The target is a DUSAM domain-containing protein from Archangiaceae, possibly a single domain of it: MRALLRRTAPTAAINEAETEEALKSPEGAEALMGMVLSRFRESARRFLNSMYRMTSLRDSGDIEGACQQMCDVLAVEVVPRFRQAAEEQLKGLK

The starting design is a 90-residue minibinder: MASSAERYLRALISVLVEALREVFNEQREKHGKPIPPDAIRSFLKFAKSIDEEFIEAVAEEDEDFTDEDREELLKSIDEALEEIFKEFSQ

This is the structural model for those sequences.
């Protein structure tokens, strides 16, 4: 379990110091798992909301506005895979 | 019989899949329209990528976790994600 948390915590932008502090106890390990899930949920919510706005703007012909929606995600998003998702959407908009 | 690490991993993936479904339902209700197909595709790619990371972590920790276990679990994940795709693509 501890190896799993050490591998998954960075994917939710949880740093090594926070991870090692949490792993000092079973209660801390459980809390770390909850934090990983909570961060993924928060990032998913943010990205999906922006995708609704982006696709609406894109479909109406406002490509610059659509790009801005993904740029707004990148301005605040720290979870690496969600940053990558926003970057991929920008590339698809050209 | 599945190893305890494999059972734990399946439970974790189940929780992540349910969290995704919950977010999809929430946002669809909020916006009052179907989830954009581009968003669904992006989430499926992300979810598969993170599940692969979790599987590698189990493989490092559990010596009883075989290549066959790994392949079966990846297939199960693909099936679960495809089910979500079908559910929310309507």
């Amino acid at each position: 379990m501890r190896a799993l948390l050490r591998r998954t915590a960075p994917t939710a932008a949880i740093n090594e110091a926070e991870t090692e502090e949490a792993l000092k106890s079973p209660e801390g390990a459980e809390a770390l798992m909850g934090m990983v899930l909570s961060r993924f949920r928060e990032s998913a919510r943010r990205f999906l909301n922006s995708m609704y706005r982006m696709t609406s703007l894109r479909d109406s012909g406002d490509i610059e506005g659509a790009c801005q929606q993904m740029c707004d995600v990148l301005a605040v998003e720290v979870v690496p895979r969600f940053r990558q998702a926003a970057e991929e959407q920008l590339k698809g908009l050209k | 019989m599945a190893s305890s690490a494999e059972r734990y991993l399946r439970a974790l993936i189940s929780v992540l899949v349910e969290a995704l479904r919950e977010v999809f339902n929430e946002q669809r209700e909020k916006h009052g329209k179907p989830i954009p197909p581009d968003a669904i595709r992006s989430f499926l790619k992300f979810a598969k990528s993170i599940d692969e990371e979790f599987i590698e972590a189990v493989a490092e920790e559990d010596e009883d976790f075989t290549d066959e276990d790994r392949e079966e679990l990846l297939k199960s994940i693909d099936e679960a994600l495809e089910e979500i795709f079908k559910e929310f693509s309507q």

The site is a mostly helical surface where hydrophobic residues such as L4, L37, F40, F47, L48 and Y52 lie among the arginines R7, R41, R45 and R81. The binder meets it with two helices and the loop between them. All structures and outcomes here are predictions from a model, with no experimental test behind them.

Replacements and numbered positions refer to the binder, while a name such as R7 means a target residue unless marked as the binder's. Each step is compared with the baseline, the best design so far, which changes only when a step improves on it.

Q: What happens with E to T at position 56 and A to S at position 57, both in the second helix?

A: The glutamate has no lasting target contact, and the alanine rests against R7. Predicted affinity is essentially unchanged, so the baseline stays. The threonine also makes no lasting contact and the serine still meets R7, so these small polar groups seem to add little.

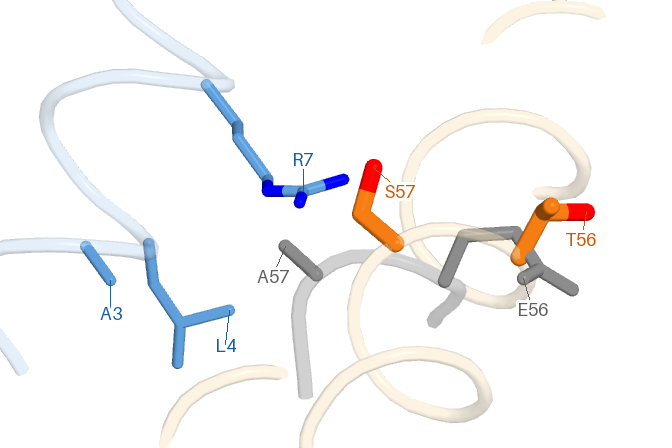
E to T at position 56 and A to S at position 57 near A3, L4 and R7, with old side chains gray, new ones orange and target residues blue. The close-ups each come from a single predicted structure, whose polar contacts are dashed; the text counts only contacts that most of the models share.

Q: What does F to H at position 46 do?

A: This second-helix phenylalanine lies against F40, R81 and F82. The variant is a better predicted binder and becomes the baseline. Histidine contacts Q84 and A85 instead and hydrogen bonds to E88. Its polar ring may suit this border between hydrophobic and charged surface, at least in the present design.

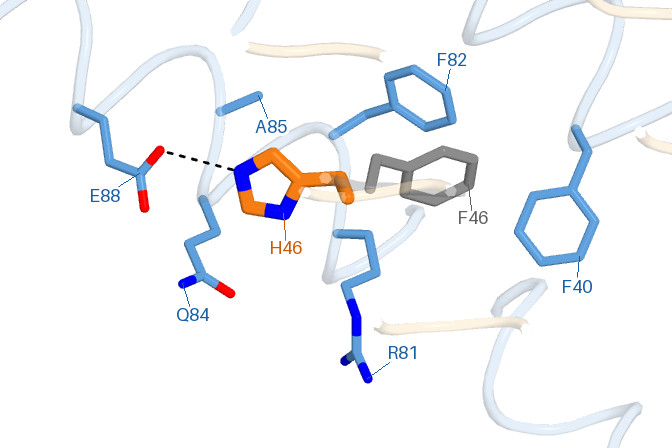
F to H at position 46, with F40, R81, F82, Q84, A85 and E88.

Q: How about E to M at position 22 with K to E at position 45?

A: The first-helix glutamate only grazes R41, while the second-helix lysine forms a salt bridge with E88. The calculation disfavors the pair. Methionine finds no stable partner, and the new glutamate sits near E88. Trading attraction for repulsion is a likely cost, though neither replacement is tried alone.

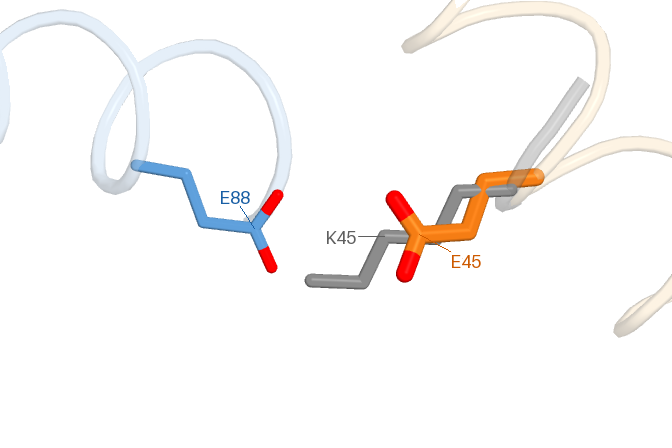
K to E at position 45, beside E88.

Q: What follows from K to F at position 33 and A to R at position 39?

A: The loop lysine lies on Y52 and hydrogen bonds to it through the backbone, and the second-helix alanine touches M51. Predicted affinity decreases. Phenylalanine loses Y52, while arginine reaches Y52, T55 and S56 and pairs with D59. The binder shifts, and its positions 15 and 16 leave L37, which may outweigh the new polar contacts.

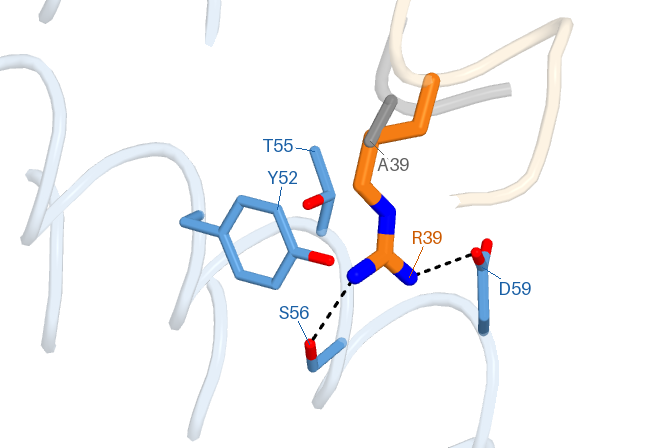
A to R at position 39 with Y52, T55, S56 and D59, the old binder overlaid on the new pose.

Q: How does the design respond to E to I at position 26 and S to L at position 42?

A: The first-helix glutamate makes a salt bridge with R45, and the second-helix serine touches F47. The result is a poorer predicted binder. Leucine adds A85 and Q89, but isoleucine makes no lasting contact, and the binder's H46 loses its bond to E88. The added packing probably cannot repay the lost polar interactions.

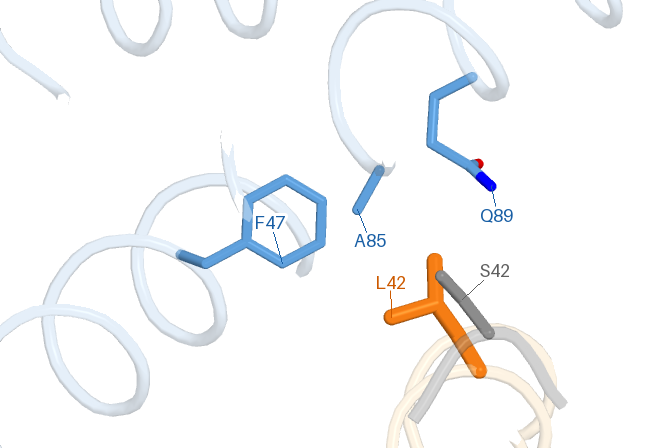
S to L at position 42, with F47, A85 and Q89.

Q: What about A to L at position 39 alone?

A: The alanine touches M51. By the model, the variant is far less likely to bind. Leucine reaches both M51 and Y52, yet the first helix loses contacts with L37, A44 and R45. Extra bulk here may disturb how this particular design sits on the target.

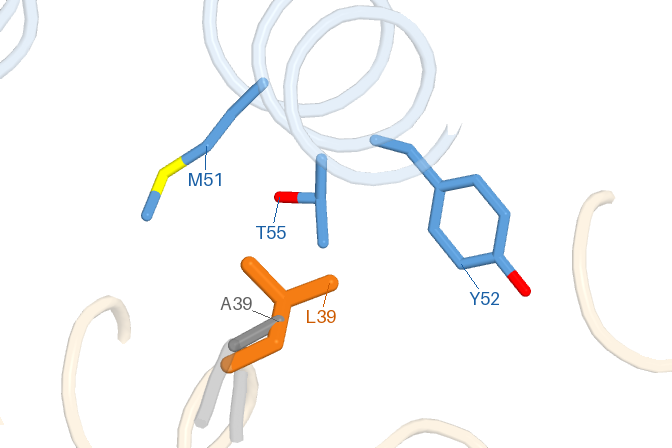
A to L at position 39 with M51, Y52 and T55, the old binder overlaid on the new pose.

Q: What comes of Q to I at position 27 and F to A at position 43?

A: The first-helix glutamine contacts L48 and N49, and the second-helix phenylalanine nestles among A44, F47, L48 and F82. The calculation has no clear preference, and the baseline stands. Isoleucine lies against R45, L48 and Y52, while alanine merely brushes F47. A gain at one position might be masking a loss at the other.

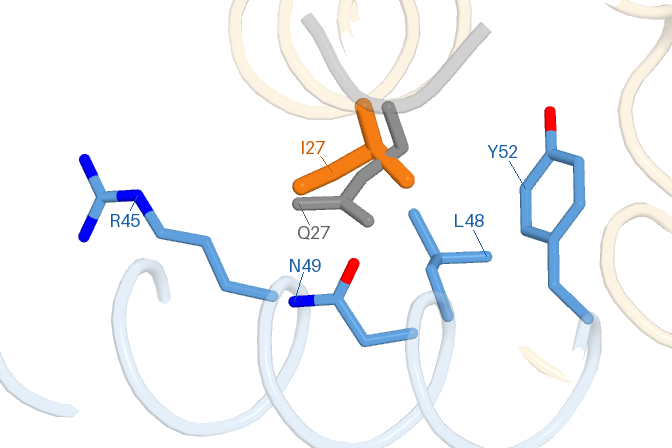
Q to I at position 27, with R45, L48, N49 and Y52.

Q: What is the effect of Y to F at position 8?

A: This first-helix tyrosine sits against M1, L4 and M33. Predicted affinity holds about level, and tyrosine stays. Phenylalanine keeps the same partners, suggesting that the hydroxyl contributes little in this baseline.

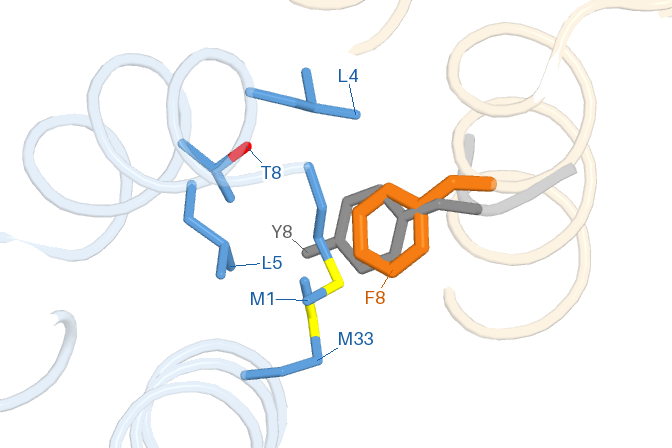
Y to F at position 8, with M1, L4, L5, T8 and M33.

Q: How do A to L at position 5 and S to K at position 42 fare?

A: The alanine, early in the first helix, grazes L4, and the serine touches F47. The calculation strongly disfavors the pair. Leucine only skims M1. The new lysine keeps F47 and pairs with E88, but the binder's K45 loses that same partner, so the salt bridge merely moves. Lost packing on L37 and L48 may contribute to the drop.

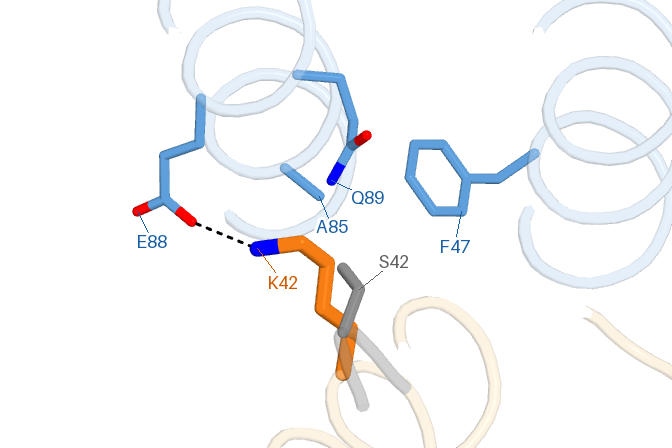
S to K at position 42, with F47, A85, E88 and Q89.

Q: What happens with H to T at position 31 and D to E at position 38?

A: The histidine, late in the first helix, hydrogen bonds to N49 and rests on Y52, while the second-helix aspartate pairs with R58. This variant is less likely to bind, by the model. Glutamate keeps the salt bridge and threonine keeps Y52, but positions 30 and 31 both lose their bonds to N49, a plausible cause.

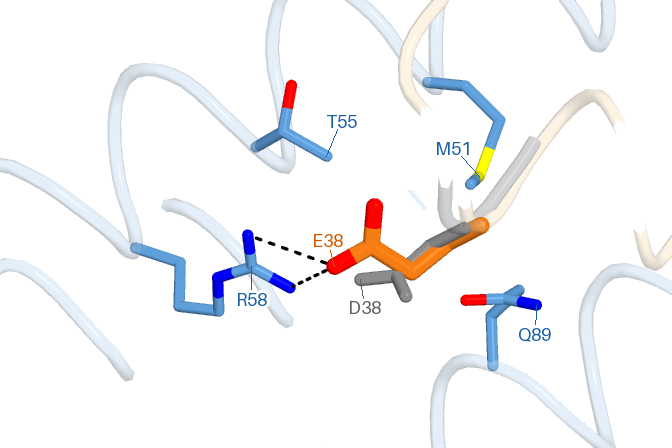
D to E at position 38, with M51, T55, R58 and Q89.

Q: What do A to E at position 5 and A to V at position 19 do?

A: These first-helix alanines make only glancing contact, with L4 and R41 respectively. Predicted affinity increases, and both replacements enter the baseline. Glutamate hydrogen bonds to the backbone of M1 and L4, where the start of a helix can offer free amide groups. Valine settles against R41, and the binder's E22 gains a salt bridge with R45. Either replacement could be responsible.

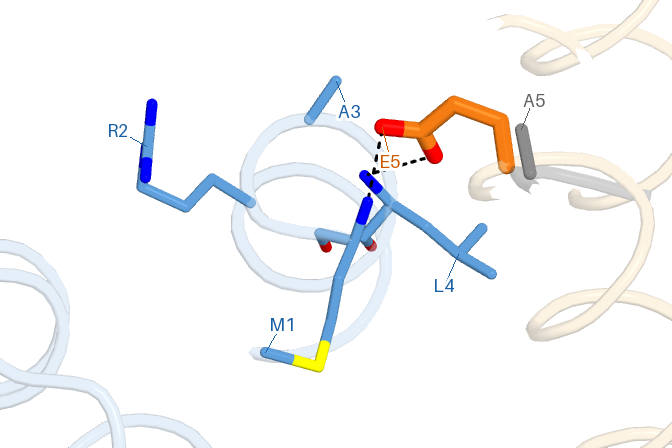
A to E at position 5, with M1, R2, A3 and L4.

Q: What about F to Q at position 54 with A to I at position 57?

A: In the second helix, the phenylalanine covers T8 and T11, and the alanine meets R7. The variant is a much poorer predicted binder. Glutamine hydrogen bonds to T11, and isoleucine spreads across L4, R7 and T8. Elsewhere, the binder's E5 loses its bond to L4 and its E22 parts from R45. The local contacts do not explain so large a fall.

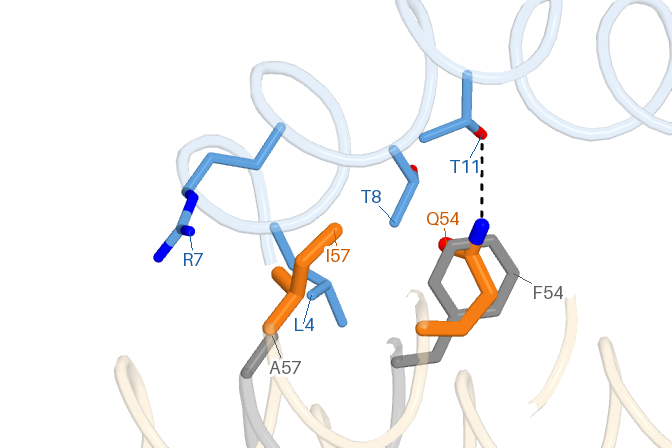
F to Q at position 54 and A to I at position 57, with L4, R7, T8 and T11.

Q: What results from combining A to L at position 39, A to I at position 57, E to D at position 60 and E to L at position 61?

A: The alanines touch M51 and R7 respectively, and both glutamates, late in the second helix, pair with R7. The calculation favors the combination, which becomes the baseline. The leucine at position 39 reaches M51 and Y52, isoleucine meets R7 and T8, aspartate keeps a salt bridge with R7, and the leucine at position 61 covers A3, L4 and R7.

Hydrophobic cover around R7, with its charge still paired, may help, but no single replacement can be credited. Leucine at position 39 was strongly disfavored alone, so its effect appears to depend on the rest of the design.

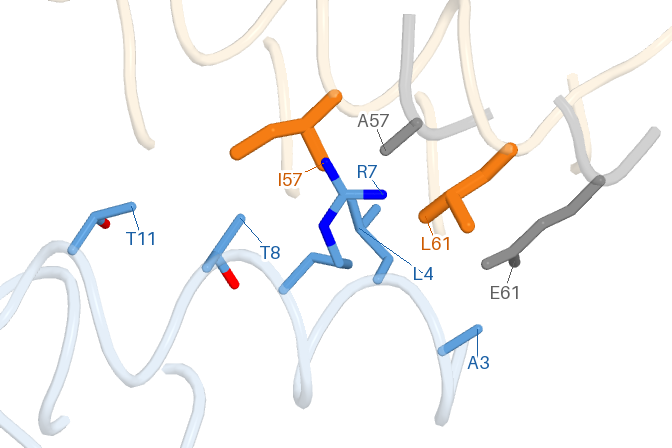
E to L at position 61 and A to I at position 57, with A3, L4, R7, T8 and T11.

Q: How does the design respond to E to A at position 5 and L to F at position 39?

A: The glutamate bonds to the backbone of M1 and touches M1 and L4, while the leucine lies on M51 and Y52. Predicted affinity decreases sharply. Alanine makes only faint contact. Phenylalanine adds T55, but the binder's neighboring D38 loses its salt bridge with R58. The missing backbone bond, crowding by the ring, or both may be to blame.

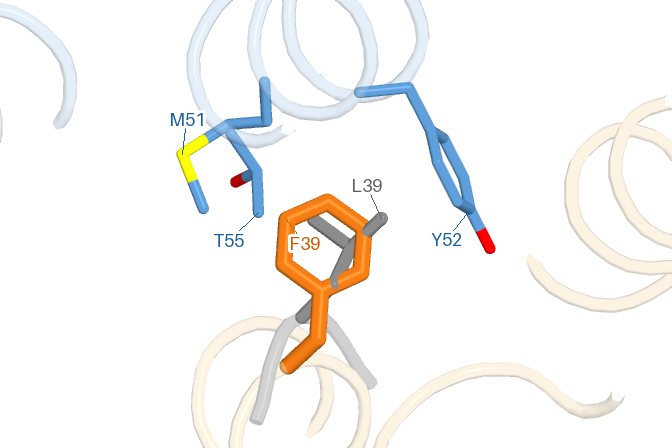
L to F at position 39, with M51, Y52 and T55.

Q: What does H to F at position 46 do in this baseline?

A: The histidine now contacts F47, A85 and E88 and hydrogen bonds to Q89. The variant is about as likely to bind, by the model, so histidine stays. Phenylalanine fits among F47, L48, F82 and A85. Hydrophobic packing seems to compensate for the hydrogen bond here, and the earlier preference for histidine no longer shows.

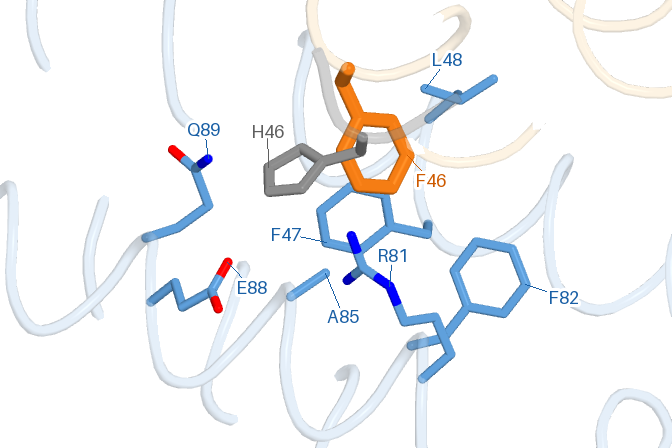
H to F at position 46, with F47, L48, R81, F82, A85, E88 and Q89.

Q: What comes of S to K at position 4 and L to F at position 16?

A: Both are in the first helix, where the serine brushes M1 and the leucine grazes A44 and F82. The calculation disfavors this pair. Lysine touches M1 and M33 and pairs with E30, and phenylalanine presses on A44, L48 and F82. However, positions 23, 24 and 27 lose contacts with R45, L48 and N49, perhaps because the larger ring nudges the helix away.

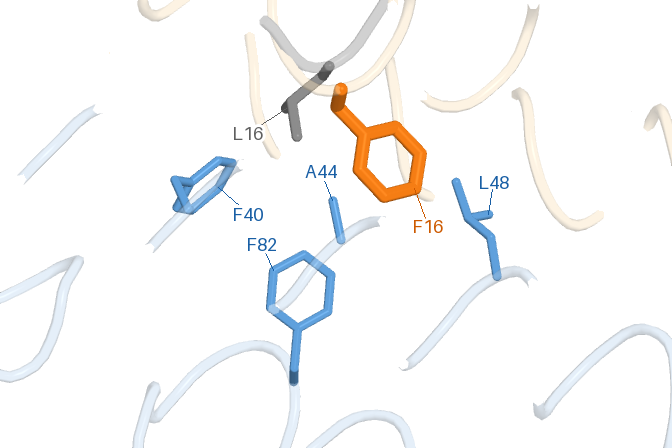
L to F at position 16, with F40, A44, L48 and F82.

Q: How about E to M at position 18 and V to Y at position 19?

A: The first-helix glutamate forms a salt bridge with R41, and the valine fits against R41, A44 and R45. Together the replacements give a far poorer predicted binder. Methionine has no lasting partner, and tyrosine keeps only R41. Losing both a charge pair and a compact fit probably accounts for this.

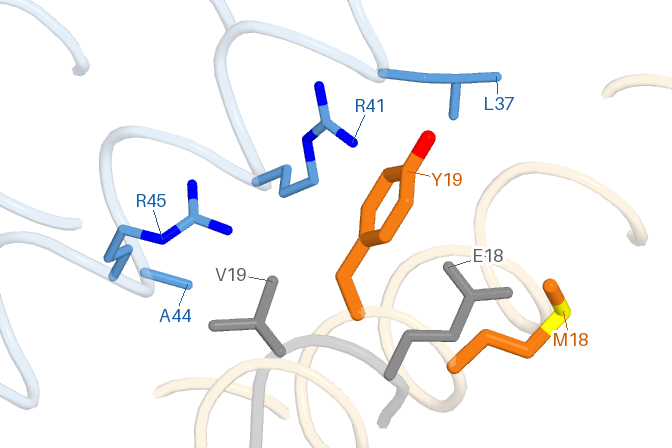
E to M at position 18 and V to Y at position 19, with L37, R41, A44 and R45.

Q: What happens when H to F at position 46 accompanies F to Q at position 54?

A: The histidine contacts F47, A85, E88 and Q89, and the phenylalanine at position 54 now lies on F40. Predicted affinity increases, and both replacements are kept. The new phenylalanine sits against F47, F82 and A85, while glutamine retains F40 and hydrogen bonds to T11. The binder's R7 also gains a salt bridge with E30, although its E5 leaves M1.

Because the replacement at position 46 made little difference alone, glutamine appears to tip the balance, perhaps by offering both packing and a polar partner. Its presence in an earlier, strongly disfavored variant suggests that context matters here too.

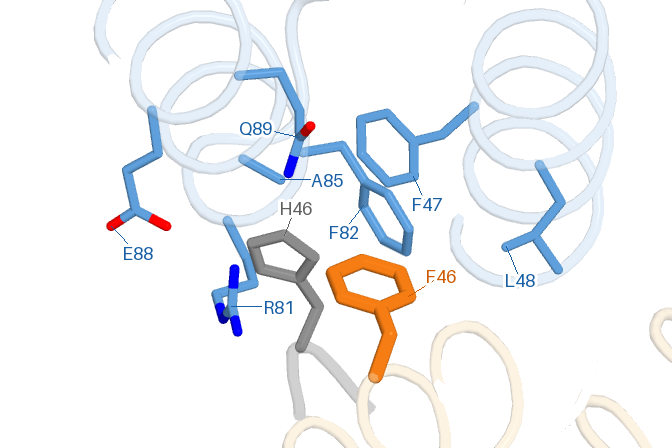
H to F at position 46, with F47, L48, R81, F82, A85, E88 and Q89.

This design is the best overall, a far better predicted binder than the start, with a confidently modelled interface: MASSEERYLRALISVLVEVLREVFNEQREKHGKPIPPDLIRSFLKFAKSIDEEQIEIVADLDEDFTDEDREELLKSIDEALEEIFKEFSQ

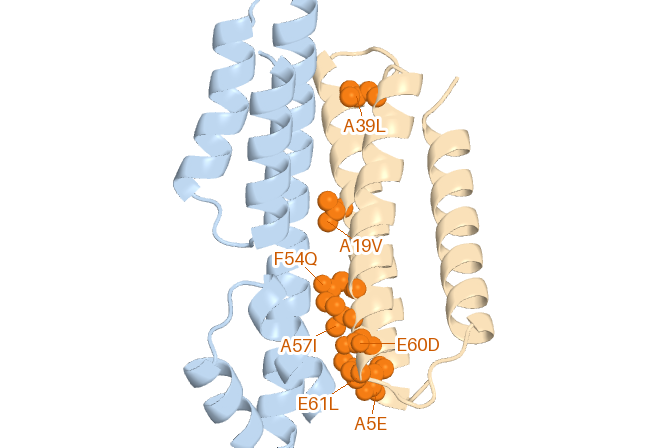
The whole final complex, with the target pale blue, the binder pale orange and side chains that differ from the start as orange spheres.

For this target, the predictions favor a hydrophobic center flanked by acidic side chains. In the first helix, an aromatic ring at position 8 covers L4 and M33, and aliphatic residues at positions 12, 15, 19 and 23 run from L37 to L48, with compact valine at position 19. In the second, hydrophobic residues at positions 39, 43, 50 and 61 meet Y52, L48, F40 and L4 respectively, though the ring at position 43 can be lost without clear cost alongside isoleucine at position 27. Position 46 accepts histidine or phenylalanine, the latter in the best design.

Around that center, the favored design has acids at position 18 for R41, positions 22 and 26 for R45, position 53 for R81 and position 60 for R7. It also keeps glutamate at position 5 near the start of the target chain, and glutamines at positions 27 and 54 for N49 and T11.

The calculations tend to disfavor variants that swap the first-helix acids for hydrophobic residues, put an acid beside E88, enlarge position 42, or place aromatic rings at positions 16, 19 or 39. Most of this evidence comes from paired replacements, and positions 39, 46, 54 and 57 fare differently in different company, so each choice is best judged within the whole design.